Student: The target is the DUF4298 domain-containing protein from Dolosicoccus paucivorans.

Target sequence: MSTPKDFVKMEENYLKVDQAVQSFESELAQFKEIIPNIRTLTNYYGSKEWLKHQQLEKSGEIDYPTTAVLGEDYAYNTLVDVRQIGLEMLEIATELLKEC

Starting minibinder: MASIVEILKELFKNALFEGDNEEFLRKLEENLEILRESKPGEEREEFIEVLEEMIEELKEYMEAQ

Here is the predicted structure of the unmutated complex.
């Protein structure tokens, strides 16, 4: 007597879905927590203060291990990625809700 | 799903869409139409209302520019 193959396929499918749901819920909660930091970065990038800090960096006056946020493209590219994540989330939500 | 809605609203409010608002508006409207043609449901109706609100606010913002 052997376990039906169609049952095995359904159990394996359920386990994959369950694992993906748990993983995504964790990542979604973490991303939601970072939104205030995204807002702060958006307001800082290109501001007068950002420009002042860039001048301090050029003068060797910043004493910190990294200064990536002062790069011309690093913060910008991250914010562009955030926008793309928002668009992808819109499409995913629509797909899930249309199938329910 | 409520979490995705909250994220979308915050990203919109951060003005990240200022250069490409036409594309964002088009995406919002496309997804709204897909949902209107789909099977009715309580979560679907809630999401539709959110999309309609975001579209209205985005249109007002774009007209003020």
């Amino acid at each position: 007597m052997s376990t039906p193959k169609d049952f095995v396929k359904m159990e394996e499918n359920y386990l994959k879905v369950d694992q993906a749901v748990q993983s995504f819920e964790s990542e979604l909660a973490q991303f939601k927590e970072i939104i205030p930091n995204i807002r702060t970065l958006t307001n800082y990038y290109g501001s007068k203060e950002w420009l002042k800090h860039q001048q301090l960096e050029k003068s060797g006056e910043i004493d910190y291990p990294t200064t990536a946020v002062l790069g011309e493209d690093y913060a910008y590219n991250t914010l562009v990625d955030v926008r793309q994540i928002g668009l992808e989330m819109l499409e995913i939500a629509t797909e899930l809700l249309k199938e329910c | 799903m409520a979490s995705i809605v909250e994220i979308l609203k915050e990203l919109f409010k951060n003005a990240l869409f200022e250069g490409d608002n036409e594309e964002f508006l088009r995406k919002l409207e496309e997804n709204l139409e897909i949902l209107r043609e789909s099977k009715p449901g309580e979560e679907r109706e809630e999401f539709i209302e959110v999309l309609e609100e975001m579209i209205e606010e985005l249109k007002e913002y774009m007209e003020a520019q």

Tutor: Every structure and binding outcome here is a computer prediction, not a measurement.

Student: With F17L/I34M/F47Y, would you expect a stronger or weaker binder?

Tutor: Weaker. Originally, binder F17 lies against target R83, I34 against T94 and K98, and F47 against L90, A93 and L97. A tyrosine hydroxyl may suit that last, greasy patch poorly, but the mutant has no reliable pose to show which swap matters.

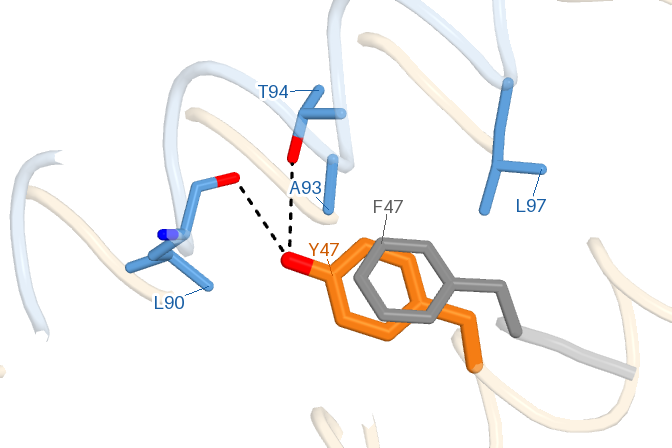
Binder swap F47Y beside target L90, A93, T94 and L97, with the old side chain gray, the new one orange and target residues blue. Only one of the repeated predictions is pictured each time, with dashes for its possible hydrogen bonds; the text goes by what most predictions agree on, which may be fewer bonds.

Student: Is V5I/R44K predicted to improve, impair or maintain binding?

Tutor: It likely improves it. Binder position 5 makes no lasting contact either way. In helix 3, R44 only grazes target L97, whereas K44 hydrogen-bonds to its backbone and rests against K98. That suggests the lysine helps, though it isn't tested alone. This mutant becomes the parent sequence.

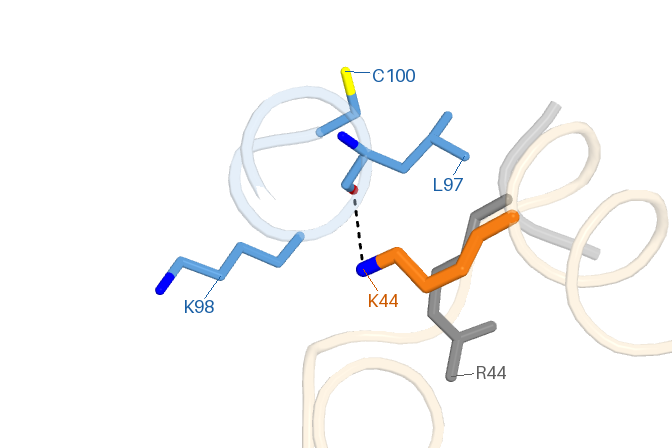
R44K near target L97, K98 and C100.

Student: Does N31F strengthen or weaken the modelled complex?

Tutor: It weakens it greatly. N31, in binder helix 2, touches target L90 and hydrogen-bonds to T94. The mutant can't be placed with confidence, but phenylalanine cannot make that bond and may be too bulky here.

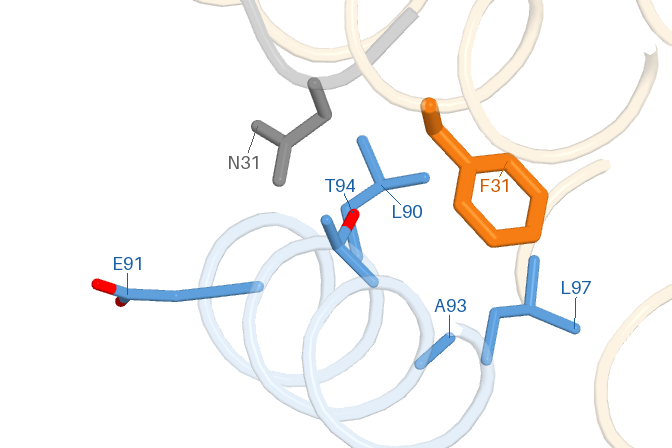
N31F among target L90, E91, A93, T94 and L97.

Student: With L35F/K44R, would predicted binding suffer?

Tutor: Yes, it would. Binder L35 meets target T94, L97 and K98, while F35 trades K98 for L90. Restoring arginine removes position 44's backbone bond to L97, and binder I34 and S38 also leave K98. A looser hold on the target's C-terminal end may explain the decline.

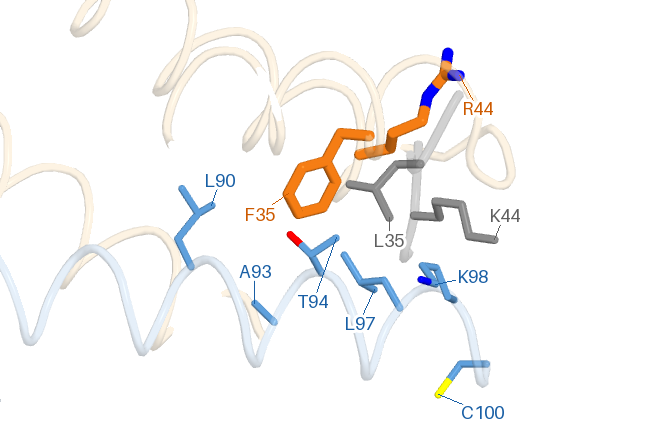
L35F/K44R with target L90, T94, L97, K98 and C100.

Student: Would you expect N14I/A15M to bind more strongly or more weakly?

Tutor: More strongly. In binder helix 1, N14 touches target R39, and I14 adds I38. A15 has no stable contact, but M15 stretches across R83, G86 and L87 and bonds to R83 through its backbone. Both plausibly bury more nonpolar surface, and both enter the parent sequence.

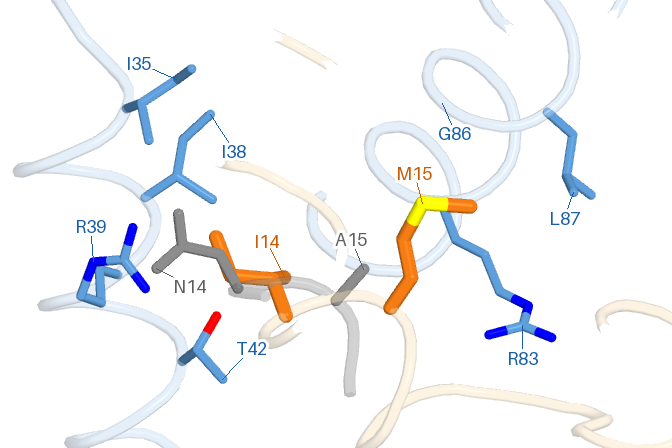
N14I/A15M with target I38, R39, R83, G86 and L87.

Student: What is your estimate for binding with I7V/I14Q/L51Y?

Tutor: Likely much impaired. Binder I7 touches target L28, F31, K32, I35 and M89, but V7 keeps only K32. Q14 retains I38 and R39, though it is more polar. Y51 stays against L90 and adds hydrogen bonds to its backbone and to T94. Those bonds apparently cannot offset the losses, which may include nonpolar packing along helix 1.

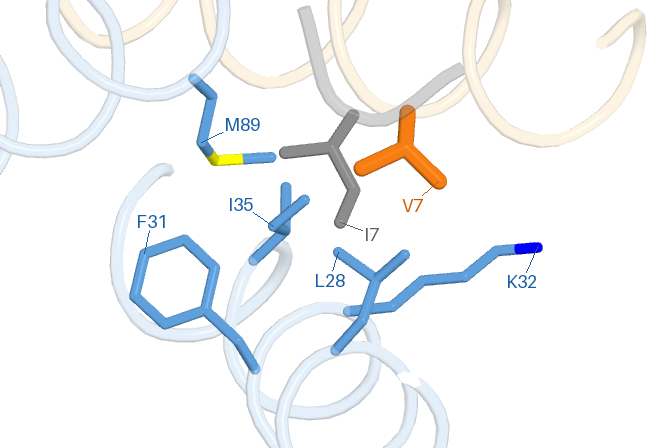
I7V facing target L28, F31, K32, I35 and M89.

Student: Does L8V/L28I/L35Q tighten or loosen the predicted complex?

Tutor: It loosens it sharply. Shortening binder L8 keeps target M89 but gives up G86 and L90. Binder I28 only brushes L90, which the leucine packed against. Q35 holds T94 and L97 and adds a bond to T94's backbone. Binder L51 leaves L90 too, so uncovering that leucine is a plausible cause.

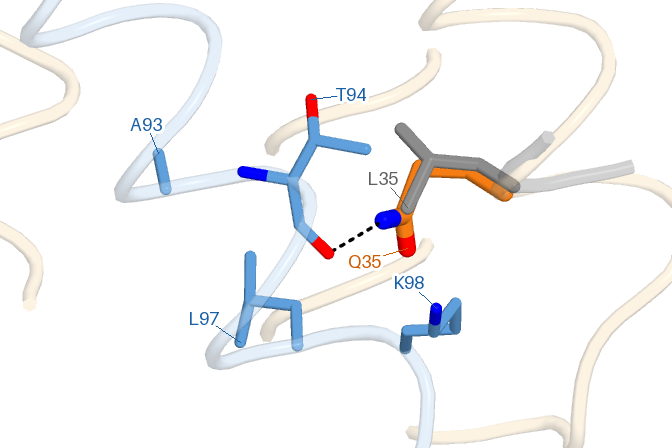
L35Q beside target A93, T94, L97 and K98.

Student: Would E6D/L8F cost any predicted binding?

Tutor: No, it would hold steady. Binder D6 forms a salt bridge with target K32, which E6 hardly reaches. F8 covers G86 and L90 as L8 does, but loses M89. The ring seems to fit, but the parent sequence is unchanged.

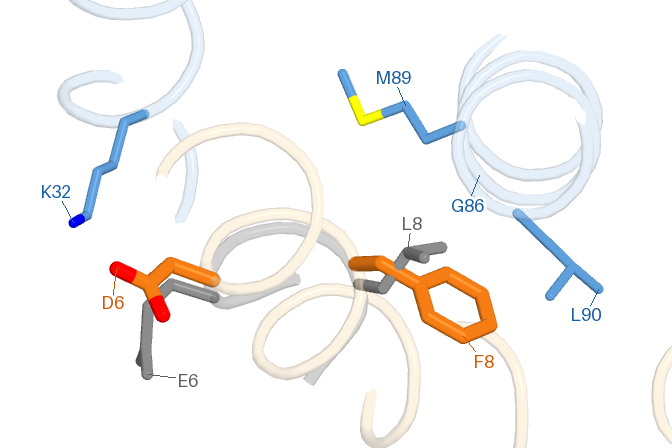
E6D/L8F with target K32, G86, M89 and L90.

Student: With E10R, do you expect a stronger or weaker binder?

Tutor: Neither; it is comparable. Reversing this charge in binder helix 1 removes a salt bridge to target R39 but keeps contact with I35. The bridge appears dispensable, as exposed ones often are. E10 stays.

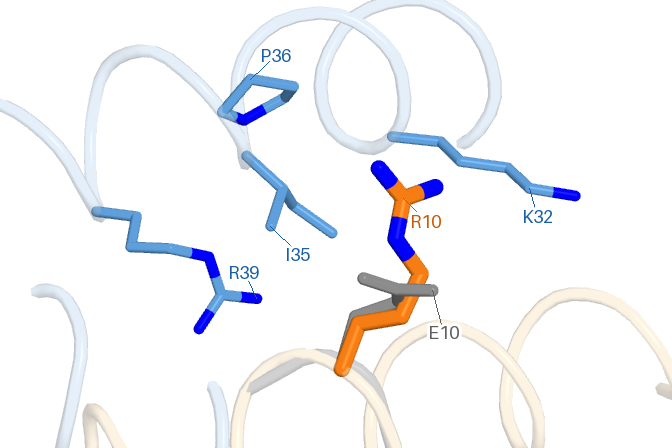
E10R near target K32, I35, P36 and R39.

Student: Is L8M/F47I expected to improve, impair or maintain binding?

Tutor: It likely impairs it severely. In the parent sequence, L8 covers target G86, M89 and L90, and F47 covers A93 and L97. Both replacements are hydrophobic, so shape may matter, but without a dependable pose the contacts can't explain it.

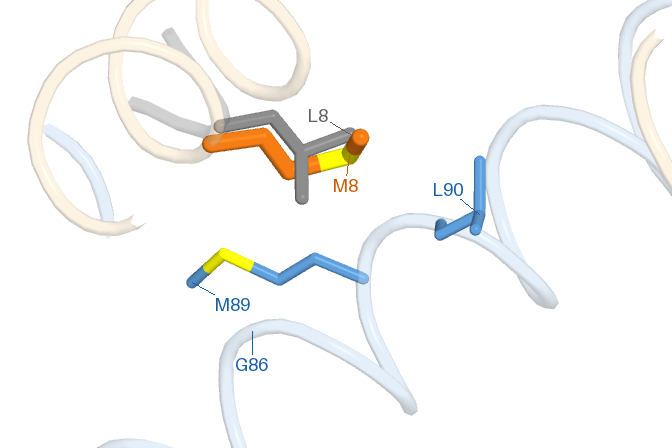
L8M beside target G86, M89 and L90.

Student: In the predictions, does E18I strengthen or weaken the complex?

Tutor: It strengthens it. E18, in the binder loop after helix 1, offers only a backbone hydrogen bond to target R83. Isoleucine keeps that and nestles against L79, V80 and R83, probably covering nonpolar surface that glutamate leaves unused. I18 joins the parent sequence.

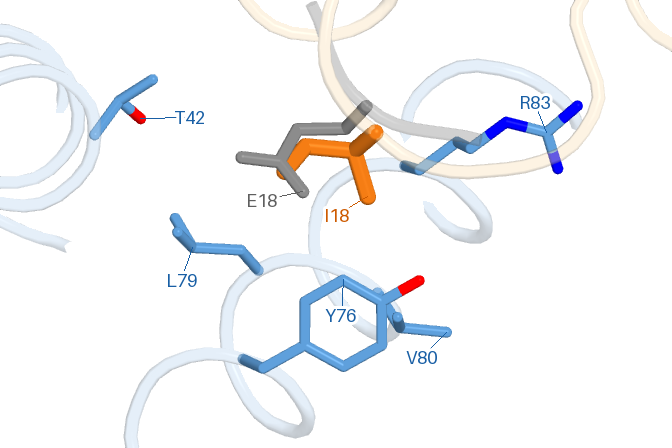
E18I with target L79, V80 and R83.

Student: Would modelled binding suffer with L16I/N31K?

Tutor: No, it would stay about level. Neither residue at binder position 16 settles against the target. K31 loses the hydrogen bond to target T94, still touches L90 and T94, and pairs with E91 while binder K27 loses its own bridge there. So the T94 bond looks replaceable, at least by a flexible, charged side chain. Neither swap is kept.

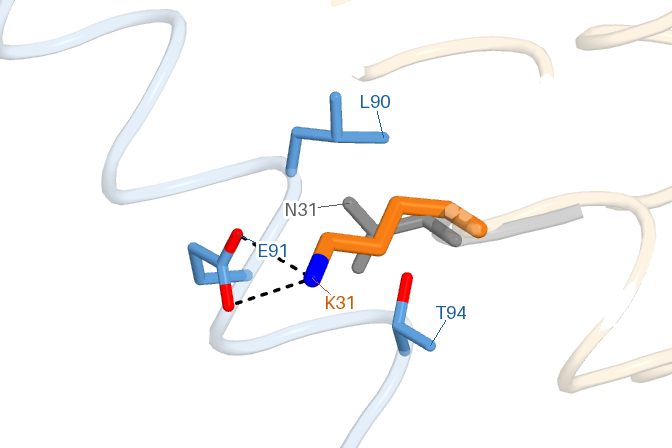
N31K with target L90, E91 and T94.

Student: Would you predict S3P to be stronger or weaker?

Tutor: About the same. Binder S3 skims target L28, and proline makes no regular contact. Proline is often tolerated in a helix's first turn, and there is little here to lose. S3 remains.

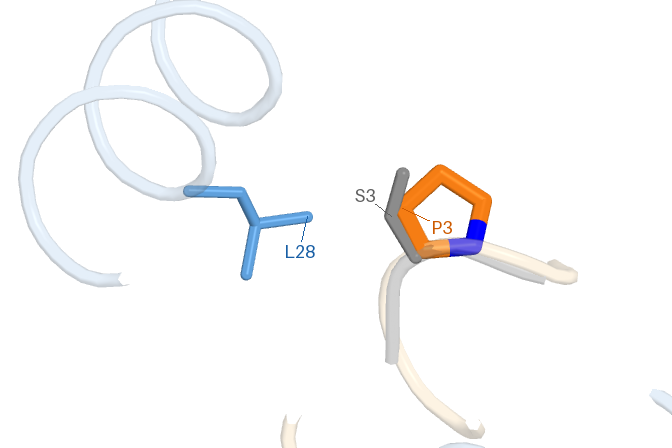
S3P near target L28.

Student: How do you estimate I4L affects binding?

Tutor: It likely maintains it. In binder helix 1, I4 touches target L28 and M89, while L4 keeps M89 and exchanges L28 for I92 and A93. That looks like an even hydrophobic trade, and the parent sequence stands.

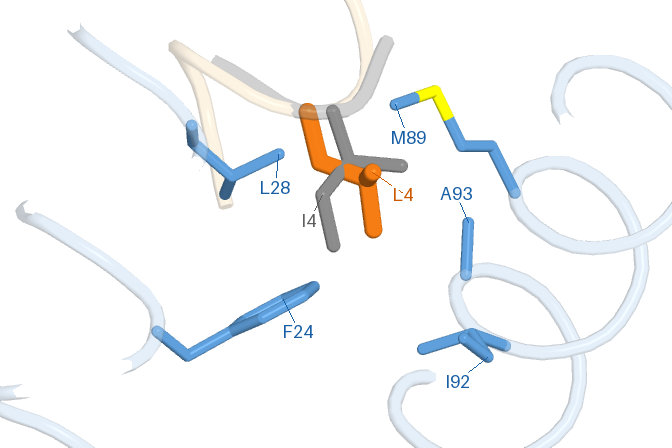
I4L among target F24, L28, M89, I92 and A93.

Student: Does I4L/I7A/L8F strengthen or weaken the computed complex?

Tutor: It strengthens it. Binder L4 now reaches I92 and A93 while keeping target L28 and M89. F8 adds M89 to G86 and L90. A7 keeps K32 and M89 but relinquishes L28, F31 and I35, while binder L11 gains I35 and M89. All three swaps are carried forward.

I4L is neutral alone, as is L8F alongside E6D, so perhaps alanine lets its neighbors settle differently. I7A is never isolated, but this cautions against blaming the I7V mutant's decline on size alone.

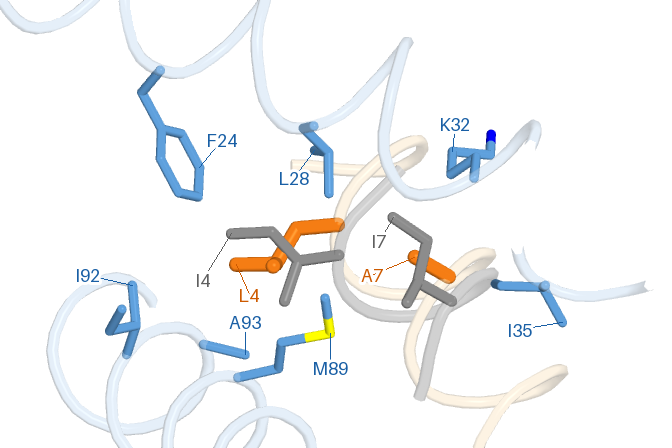
I4L/I7A with target L28, K32, I35, M89, I92 and A93.

Student: With F8L/M15Y, would predicted binding suffer?

Tutor: Yes, heavily. Binder L8 keeps only target L90, dropping G86 and M89. Y15 hydrogen-bonds to the backbones of R83 and L87 but loses methionine's packing against L87. Leucine serves at position 8 in earlier parents, so either it needs the larger I7 nearby or tyrosine fits poorly; these possibilities aren't separated.

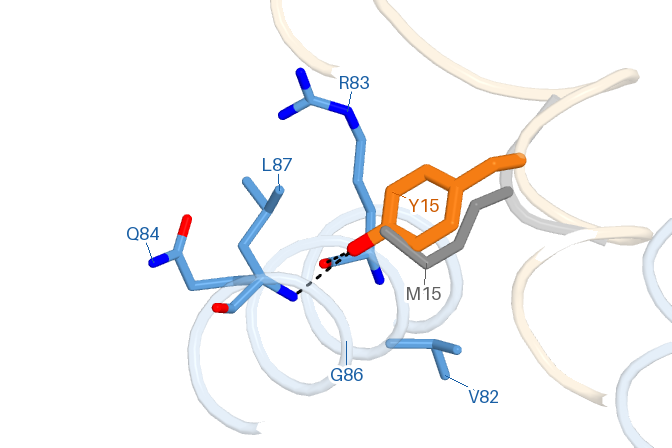
M15Y beside target R83, G86 and L87.

Student: Would you expect F8I/L35T/L51R to give a stronger or weaker binder?

Tutor: Far weaker, with no trustworthy pose. In the parent sequence, F8 and L51 both cover target L90, and L35 meets T94, L97 and K98. Shrinking side chains and adding polarity and charge presumably spoils this hydrophobic face, and perhaps the binder's own core.

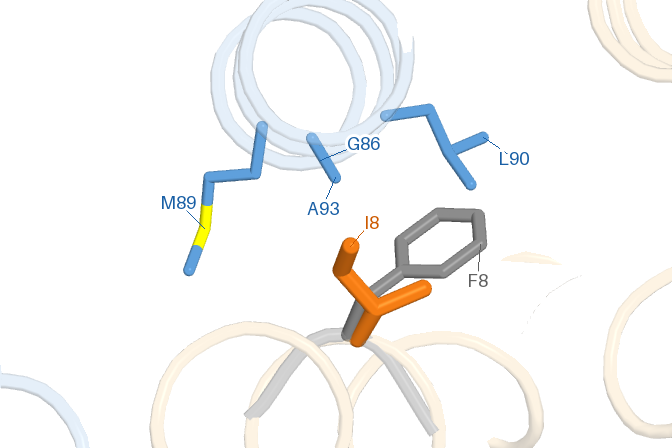
F8I near target G86, M89, L90 and A93.

Student: Is E6D/E23D/F24E predicted to improve, impair or maintain binding?

Tutor: It likely impairs it. Binder E6 now bridges to target K32, which D6 scarcely reaches. In helix 2, D23 preserves E23's salt bridge to R83, and E24 also pairs with R83 but abandons F24's contact with L87. The extra charge seems a poor substitute for aromatic packing, though the other swaps may contribute.

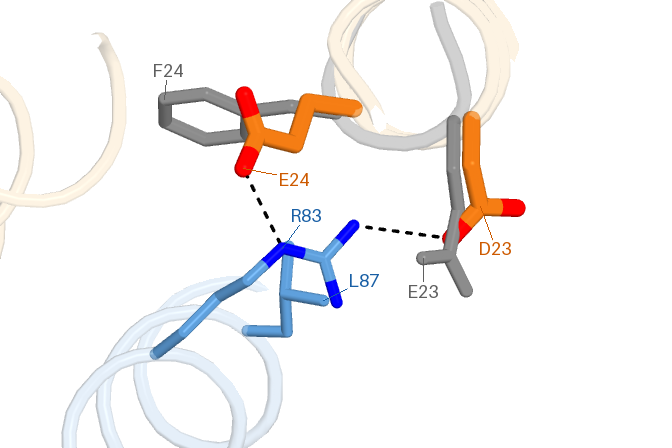
E23D/F24E with target R83 and L87.

Student: Which design comes out best overall?

Tutor: The parent sequence carrying I4L/V5I/I7A/L8F/N14I/A15M/E18I/R44K. It is predicted to bind far better than the start, with a confidently modelled interface.

Final sequence: MASLIEAFKELFKIMLFIGDNEEFLRKLEENLEILRESKPGEEKEEFIEVLEEMIEELKEYMEAQ

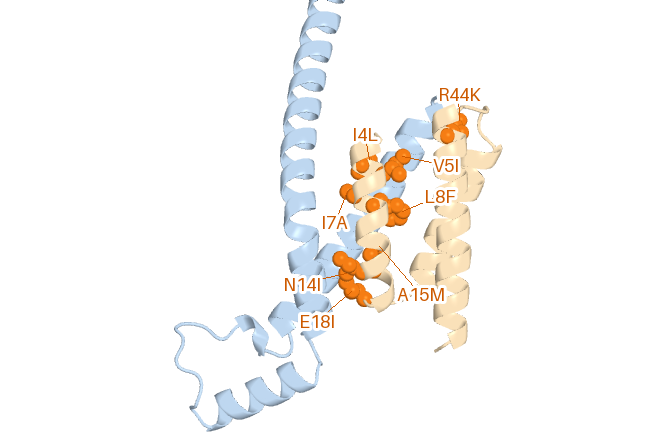
The final complex, with the target pale blue, the binder pale orange and side chains that differ from the start as orange spheres.

Student: What does this target want from a binder?

Tutor: The predictions favor broad hydrophobic coverage of its helix running from L79 to K98. Binder L4 and F8, combined with a small A7, cover the region around target M89. Binder L11 and I14 extend onto the helix bearing target I35 and I38. Methionine at 15 and isoleucine at 18 supply nonpolar contact around target R83, with I18 the only gain traced to a single swap.

On binder helices 2 and 3, the predictions favor keeping F24 against target L87, and L28, L35, F47 and L51 along L90 to L97. Position 31 accepts asparagine or lysine, and lysine at 44 appears useful for reaching L97's backbone.

They disfavor phenylalanine at 31, and combinations that put polar or charged side chains at 24, 35, 47 or 51, although those positions aren't tested singly. Binder positions 3 and 10 look forgiving. Above all, avoid trading hydrophobic packing for extra hydrogen bonds or salt bridges, since mutants that do so repeatedly lose predicted binding.